# An antibody Fv against an Oceanicaulis STAS/SEC14 domain-containing protein

The starting design is an antibody Fv whose loops sit on a mostly helical surface of its target, a STAS/SEC14 domain-containing protein from Oceanicaulis. All structures and binding changes here are computational predictions, not experimental observations.

Target sequence: MTFTTRLDHAQRLVVFHGKEKLSQEELSQALKLFRDPDFPSDYDILNLFDEDIRVEINHDSIVSHAIERQRTLIEREPGRQLRSAFVAVPPALKALLDLWPLFFPETDGSLLIRFFDTLEEALAWLEREPFDVAALEDFPVQPL

Starting design: VH: QVQLQESGPGLVKPSETLSLTCTVSGFSSSKVADHWVRQAPGKGLEWLGVIIGGEVTNYNTPFTSRLTISVDTSKNQFSLKLSSVTAADTAVYYCARMGVDQVLHWGQGTLVTVSS VL: EIVLTQSPDFQSVTPKEKVTITCRASQSIRKRLHWYQQKPDQSPKLLIKHASTLESGIPSRFSGSGSGTDFTLTINSLEAEDAATYYCQQSVFMPLTFGQGTKLEIK

Predicted structure:
Amino acid sequence: MTFTTRLDHAQRLVVFHGKEKLSQEELSQALKLFRDPDFPSDYDILNLFDEDIRVEINHDSIVSHAIERQRTLIEREPGRQLRSAFVAVPPALKALLDLWPLFFPETDGSLLIRFFDTLEEALAWLEREPFDVAALEDFPVQPL
Amino acid sequence: QVQLQESGPGLVKPSETLSLTCTVSGFSSSKVADHWVRQAPGKGLEWLGVIIGGEVTNYNTPFTSRLTISVDTSKNQFSLKLSSVTAADTAVYYCARMGVDQVLHWGQGTLVTVSS
Amino acid sequence: EIVLTQSPDFQSVTPKEKVTITCRASQSIRKRLHWYQQKPDQSPKLLIKHASTLESGIPSRFSGSGSGTDFTLTINSLEAEDAATYYCQQSVFMPLTFGQGTKLEIK
């Protein structure tokens, strides 16, 4: 399994965890979740990565994902600005995400992304209570 | 502020390739999306395509097989090639740059006539 | 593809009248709609950005409103120089799309 998805309903948070690789397939699977009527449309997002994850996407992948992500936010409007926190993101992925403001400006109010070195900093920005990795593994995995 | 100027031949023969260059002066940034738009005489505006961050292209569906947009970052230029042109491709061609403000900054336009 | 439908296609107007032009999007584009004025042989000129924000240097008789799918450009007290074609444009989805245009002429 190359990534997992956990839901914290009490804190209204989606937790994505990239494990082995991040490729177009993983991005497509995430988009399918955002379109699933049983998946929450108004939760904030926490993105976690294993240290050795292989980044197999490029600017084409990120732009395509941003375009389709905009569509999901229109199809299933969250009713508020969502926050997506990235923890210890690989430098290659961070560089790719530099184009996202062309799709998700702060003034438009749809999706904010931010980068953090630690889970604690990300949770503070998300205004959520701390938890550890073991708590993430207790949540149901929803395969696509 | 940002100024854009189209250049290239004003006359192109049918079946040949239309080639235009847009020179951008003023602020230069890699966080831009560079667009081509055209307007046939007496008609409305038609978006052709974009190159995002100097790398990622997205073309309007009718043009996917004929259109190429490219960038020369050393000259702050981007270019349009439209192959296999017909009289229907006669139009004023505009280049435009979009930054993080998400608003197009337009060039002055150049008329390209496709005629035998 | 987002279709933008303007109304009316054409309007002949008397100076000093209030003019209203509408733009309807085929699906929600939030506030990512822009209004342009185009005079013969000129490039489009930005009037209103993000549905309602007046561009610098544009007269205050121009205003915009709307969000979602329904948008309006208003010209309060029309002047002769406002005779032009007006376009709405959305910037949420690729392909970027324009309304078909509204031509205003002076009566």

Binder residues are marked VH or VL and numbered sequentially along each chain; unmarked residues are the target's. In CDR-H2, VH Ile52, VH Glu55 and VH Val56 together cover His59, Asp60 and Val63. VH Lys31 rests against Asp98, and VH Gln102 reaches Pro101, Leu102 and Pro105. VL Phe93 lies across Gln70, Arg71 and Ile74, and VL Arg30 also meets Ile74. VL Ser28 hydrogen-bonds to Glu77, while VL Arg32 forms a salt bridge with Asp108. Each design is made from, and compared with, the best so far, called the parent.

Design 1. Q: How is the VH Q102R variant predicted to bind compared with the parent? A: Far more weakly. In CDR-H3, VH Gln102 hydrogen-bonds to the backbone of Pro101 and Leu102 and leans on Pro105. With arginine, no reliable binding arrangement emerges. The longer, charged side chain may not fit so close to the target's backbone.

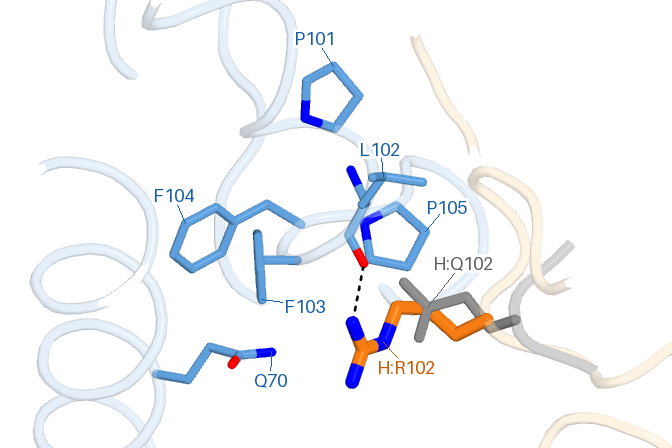
VH Q102R near Pro101, Leu102 and Pro105, with the old side chain gray, the new one orange and target residues blue. The close-ups each come from a single predicted structure, whose polar contacts are dashed; only those that persist from model to model count as bonds in the text.

Design 2. Q: Hypothetically, would VH A33Y make binding worse or better? A: Much worse, by prediction. VH Ala33 in CDR-H1 only grazes Leu102, and the tyrosine variant cannot be placed with confidence. Light contact need not mean spare room, and the ring probably crowds the target or neighboring loops.

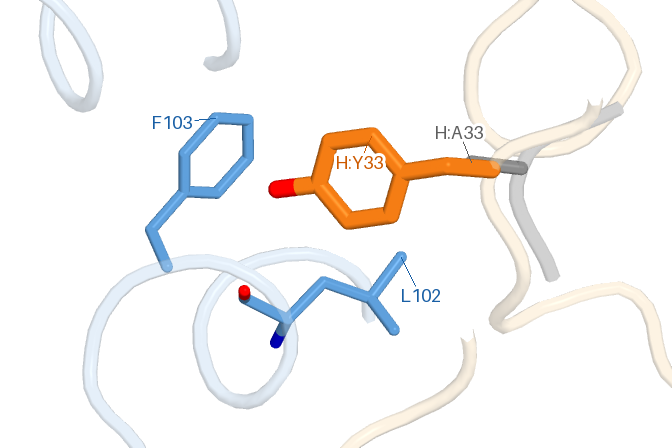
VH A33Y beside the target's Leu102 and Phe103.

Design 3. Q: If we make VH M98L, do we lose affinity? A: No, predicted affinity is about the same. Either hydrophobic side chain at this CDR-H3 position just brushes Leu102. VH Ile52 picks up a contact with Phe103 without clear benefit, so the parent stays.

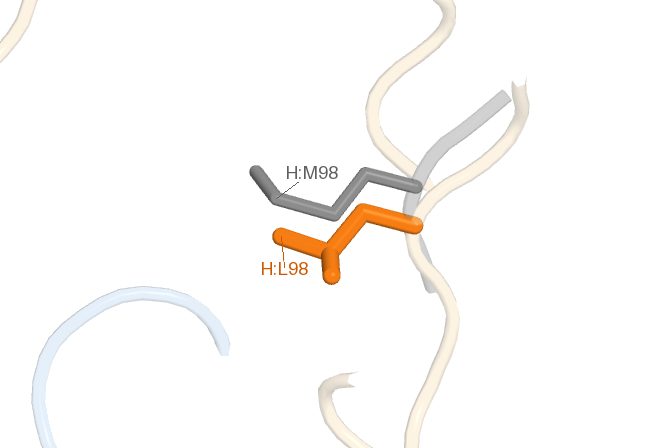
VH M98L, with no target residue near enough to draw.

Design 4. Q: How does VH Q102L + VL R30F + VL F93N bind relative to the parent? A: It is predicted to bind far more weakly. Leucine cannot make the side-chain hydrogen bonds of VH Gln102, and both VL swaps replace residues touching Ile74. No dependable complex results, and the blame cannot be assigned to one swap.

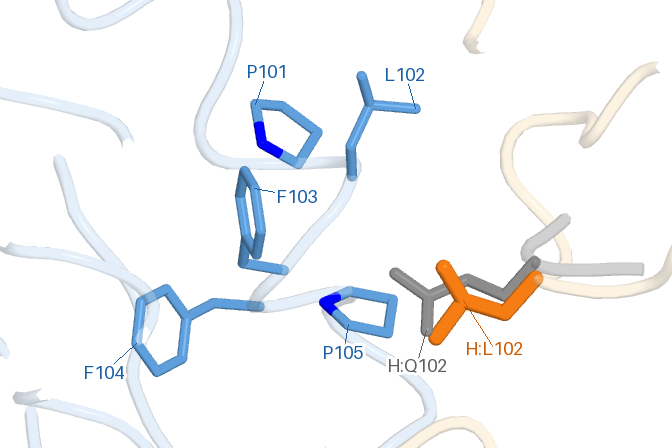
VH Q102L near Pro101 through Pro105, with the variant laid onto the parent's pose.

Design 5. Q: Would VL F93N alone make binding worse or better? A: Worse, in the model. The CDR-L3 ring spans Gln70, Arg71 and Ile74, whereas asparagine offers a hydrogen bond to Arg71. Elsewhere, VL Arg32 gains packing and a hydrogen bond with Gln70, and VH Glu55 loses its bond to His59. The new polar contacts apparently fail to repay the loss of broad aromatic packing.

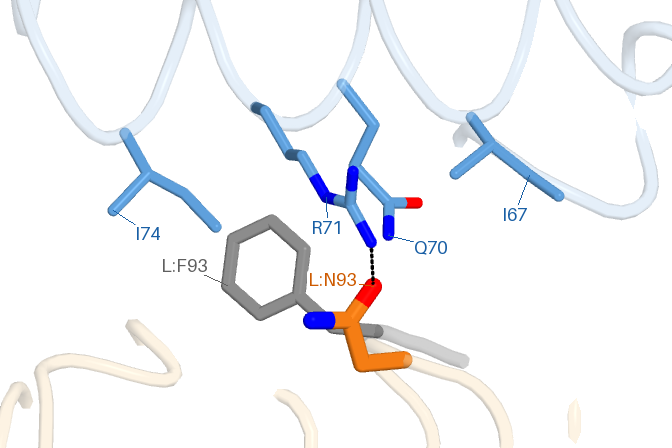
VL F93N among Ile67, Gln70, Arg71 and Ile74.

Design 6. Q: Does VH K31F cost affinity? A: Yes, predicted affinity falls. Lysine and phenylalanine both lie against Asp98 from CDR-H1, but the ring has no positive charge, which plausibly makes it a poorer neighbor for an acid.

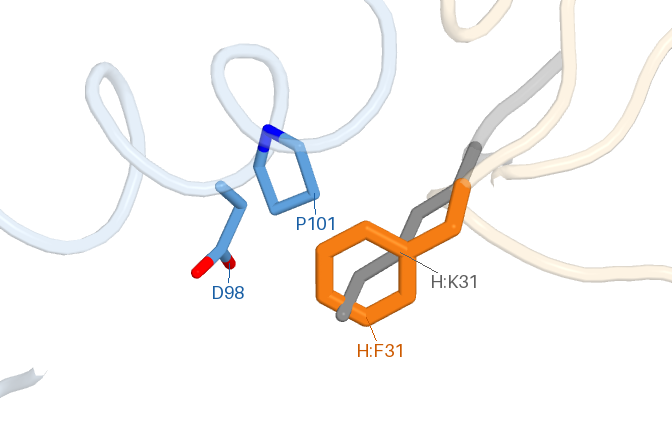
VH K31F beside Asp98 and Pro101.

Design 7. Q: How does the VH S30D variant compare with the parent? A: It is expected to bind about as well. Serine and aspartate alike scarcely reach Leu99 from CDR-H1. Neighboring VH Lys31 gains a salt bridge with Asp98, but no overall advantage follows, and the swap is not kept.

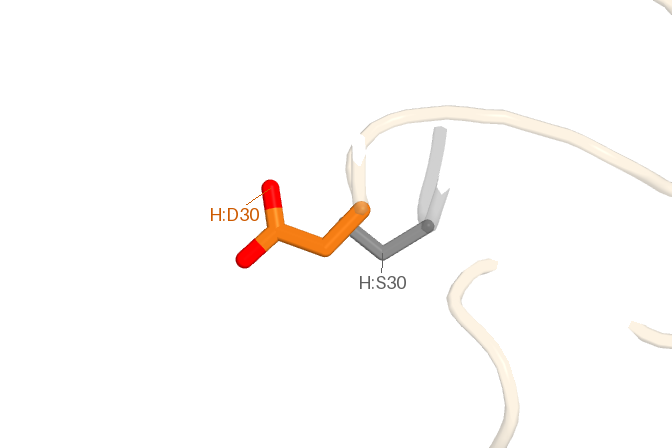
VH S30D, with no target residue within drawing distance.

Design 8. Q: Would VH V56L make this a worse binder or a better one? A: Far worse, the model predicts. VH Val56 in CDR-H2 nestles against His59, Asp60 and Val63, while the leucine variant finds no convincing placement. Although both are hydrophobic, leucine's extra reach and different branching may be too much for a snug site.

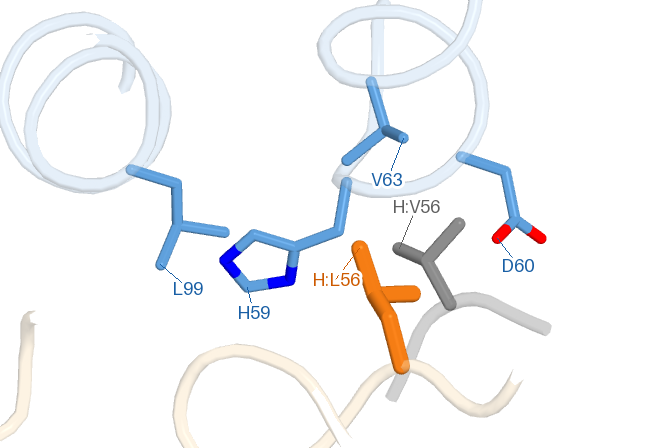
VH V56L with His59, Asp60, Val63 and Leu99.

Design 9. Q: If we make VH E55K, do we lose affinity? A: No, we are predicted to gain it. This CDR-H2 position gives up its hydrogen bond to His59 but still rests against it, and VH Ile52 gains contact with Phe103. That contact also appears in design 3 without benefit, so a likelier reason may be that lysine suits the nearby acidic Asp60 better than glutamate does. This design becomes the parent.

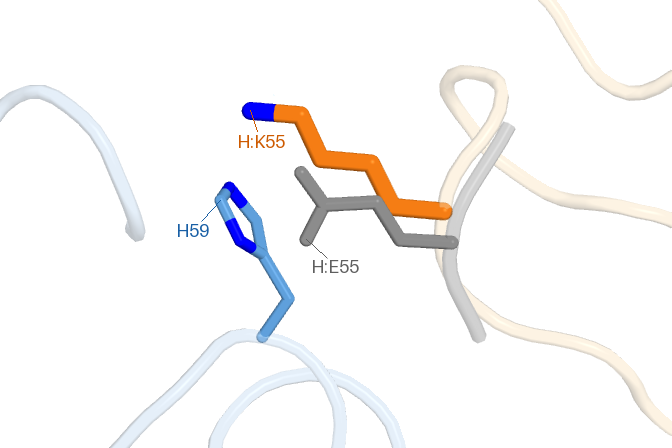
VH E55K next to His59.

Design 10. Q: How does VH K31W + VH Q102L + VL R30H bind compared with the new parent? A: Far more weakly, by prediction. In the parent, VH Lys31 meets Asp98 and VH Gln102 bonds to the Leu102 backbone. VL Arg30 touches Ile74, pairs with Glu77 and bonds to the Asp108 backbone. The variant has no trustworthy bound structure. Removing two positive charges near acids could contribute, as could VH Q102L, shared with design 4, but none is tested alone.

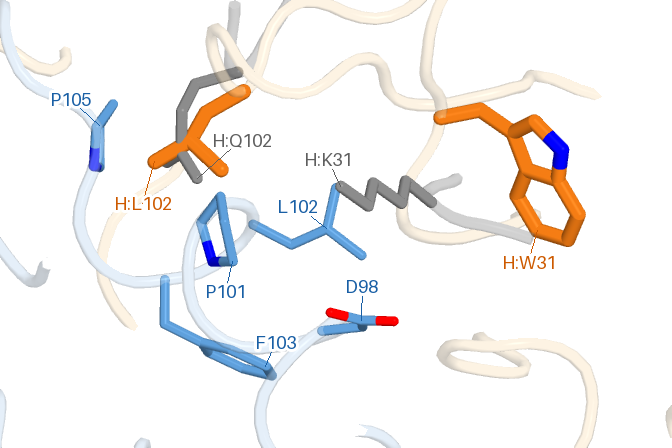
VH Q102L and VH K31W near Asp98, Leu102 and Pro105, with the variant laid onto the parent's pose.

Design 11. Q: Hypothetically, would VL V92I worsen binding or improve it? A: It improves predicted binding. Valine in CDR-L3 hardly reaches Gln70, whereas isoleucine settles against both Gln70 and Ile74, suggesting that the extra carbon fills a gap. The backbone of VL Lys31 also gains a hydrogen bond to Asp108, and VL Phe93 regains contact with Gln70. The swap is carried forward.

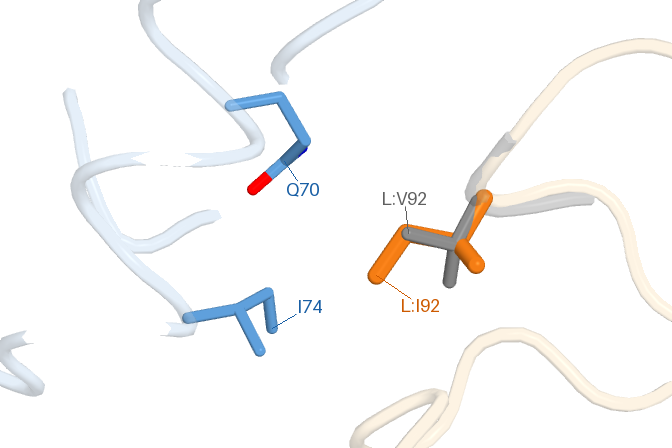
VL V92I beside Gln70 and Ile74.

Design 12. Q: Is affinity lost with VH V32P? A: Yes, computed affinity falls sharply. Both residues only skim Leu102, and VH Lys31 even adds a contact with Leu99, so the contacts do not explain the drop. Proline restricts the backbone and removes its amide hydrogen, which might disturb CDR-H1.

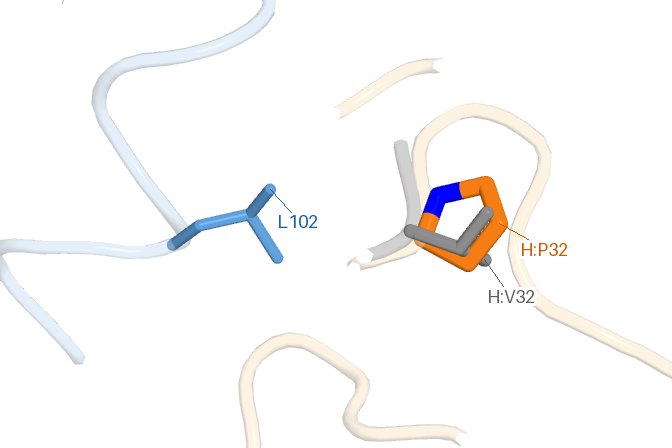
VH V32P near the target's Leu102.

Design 13. Q: How does the VH K31Y variant bind relative to the parent? A: More weakly, in the model. Tyrosine keeps the packing against Asp98 and adds a hydrogen bond to it. Together with design 6, this suggests that lysine's charge or flexibility is worth more here than a ring, even one with a hydroxyl.

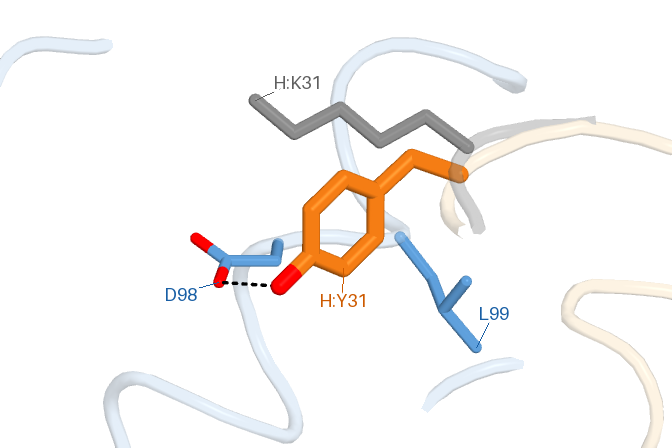
VH K31Y with Asp98 and Leu99.

Design 14. Q: Would VH I52Q make binding worse or better? A: It is predicted to be much worse. VH Ile52 in CDR-H2 bridges Val63 and Phe103, and with glutamine the Fv's position becomes uncertain. A polar amide probably finds little to bond with between these hydrophobic side chains.

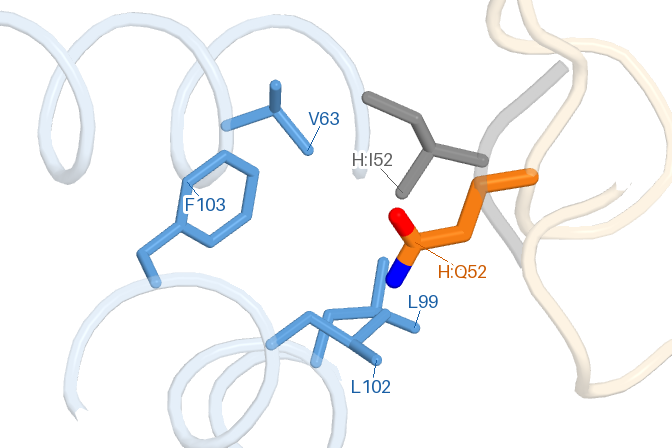
VH I52Q among Val63, Leu99, Leu102 and Phe103, with the variant laid onto the parent's pose.

Design 15. Q: If we make VH N58Q + VH G99M + VH Q102T, do we lose affinity? A: No, predicted affinity rises. In CDR-H2, VH Gln58 lightly touches Val63 and Ile67, where asparagine has no steady contact. In CDR-H3, VH Met99 grazes Leu102 just as glycine does, while VH Thr102 trades a hydrogen bond to the Leu102 backbone for packing against that residue and stays on Pro105. VL Lys31 loses its backbone bond to Asp108. Compact threonine may fit this nonpolar patch well, but no single swap can be credited. All three pass into the parent.

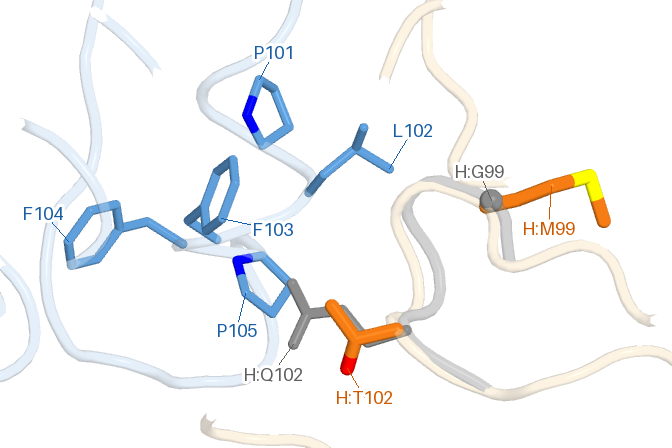
VH Q102T and VH G99M beside Pro101 through Pro105.

Design 16. Q: How does VH K55Q + VH V100I + VL R30Y compare with this parent? A: Its modelled binding is weaker. VH position 55 still meets His59, and VH position 100 still meets Pro101. In CDR-L1, the salt bridges from VL Arg30 to Glu77 and Asp108 give way to a tyrosine that bonds to the Leu73 backbone and lies against Ile74, Asp108 and Ser110. Lost charge may outweigh the added packing, though the swaps' effects are entangled.

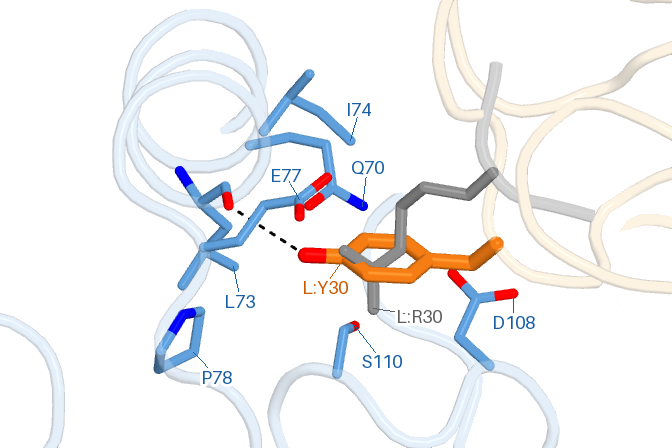
VL R30Y with Leu73, Ile74, Glu77, Asp108 and Ser110.

Design 17. Q: Does VH V100I alone cost affinity? A: No, predicted affinity is roughly kept. Either side chain rests on Pro101 from CDR-H3, and the parent stays. The loss in design 16 therefore probably comes from VH K55Q, VL R30Y or both.

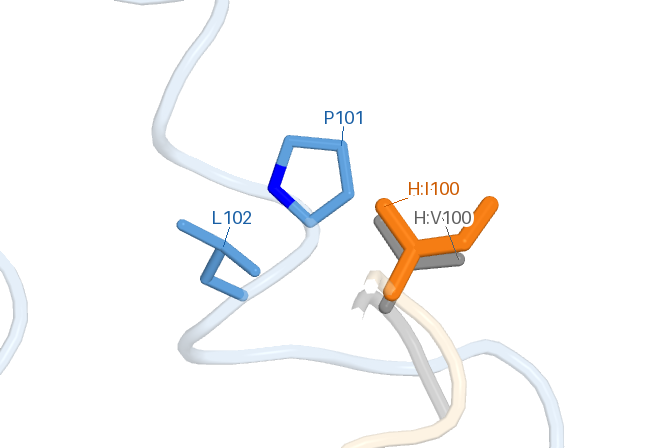
VH V100I next to Pro101 and Leu102.

The best overall is design 15, which carries VH E55K + VH N58Q + VH G99M + VH Q102T + VL V92I. It is predicted to bind far better than the starting design, with a confidently modelled interface.

Final design: VH: QVQLQESGPGLVKPSETLSLTCTVSGFSSSKVADHWVRQAPGKGLEWLGVIIGGKVTQYNTPFTSRLTISVDTSKNQFSLKLSSVTAADTAVYYCARMMVDTVLHWGQGTLVTVSS VL: EIVLTQSPDFQSVTPKEKVTITCRASQSIRKRLHWYQQKPDQSPKLLIKHASTLESGIPSRFSGSGSGTDFTLTINSLEAEDAATYYCQQSIFMPLTFGQGTKLEIK

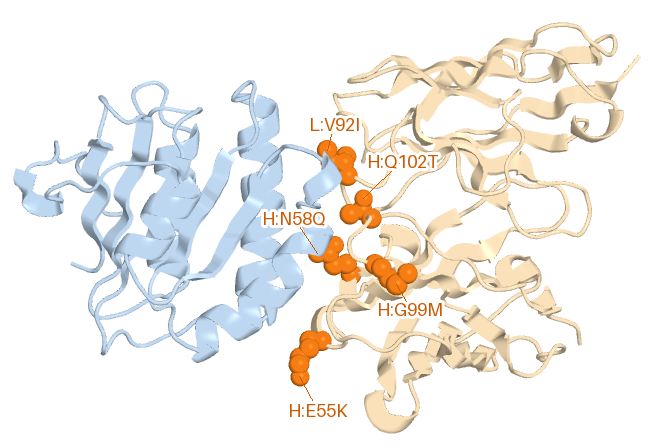
The whole final complex, with the target pale blue, the binder pale orange and side chains that differ from the start as orange spheres.

Against this target, the predictions favor closely fitted hydrophobic contacts flanked by positive charge. VH Ile52 covers Val63 and Phe103, compact VH Val56 fits against His59, Asp60 and Val63, and VL Ile92 and aromatic VL Phe93 share the surface around Gln70 and Ile74. VH position 100 accepts valine or isoleucine against Pro101. Small VH Thr102 suits Leu102 and Pro105, at least alongside VH Gln58 and VH Met99. For charge, the predictions favor VH Lys31 by Asp98 and VH Lys55 by His59, and the best design retains VL Arg30 and VL Arg32 at the acidic patch of Glu77 and Asp108.

They argue against aromatic rings at VH positions 31 and 33, proline at VH 32, leucine at VH 56, arginine at VH 102, and polar amides in place of VH Ile52 or VL Phe93. In these models, a new hydrogen bond does not make up for losing a well-placed charge or a well-fitted nonpolar side chain.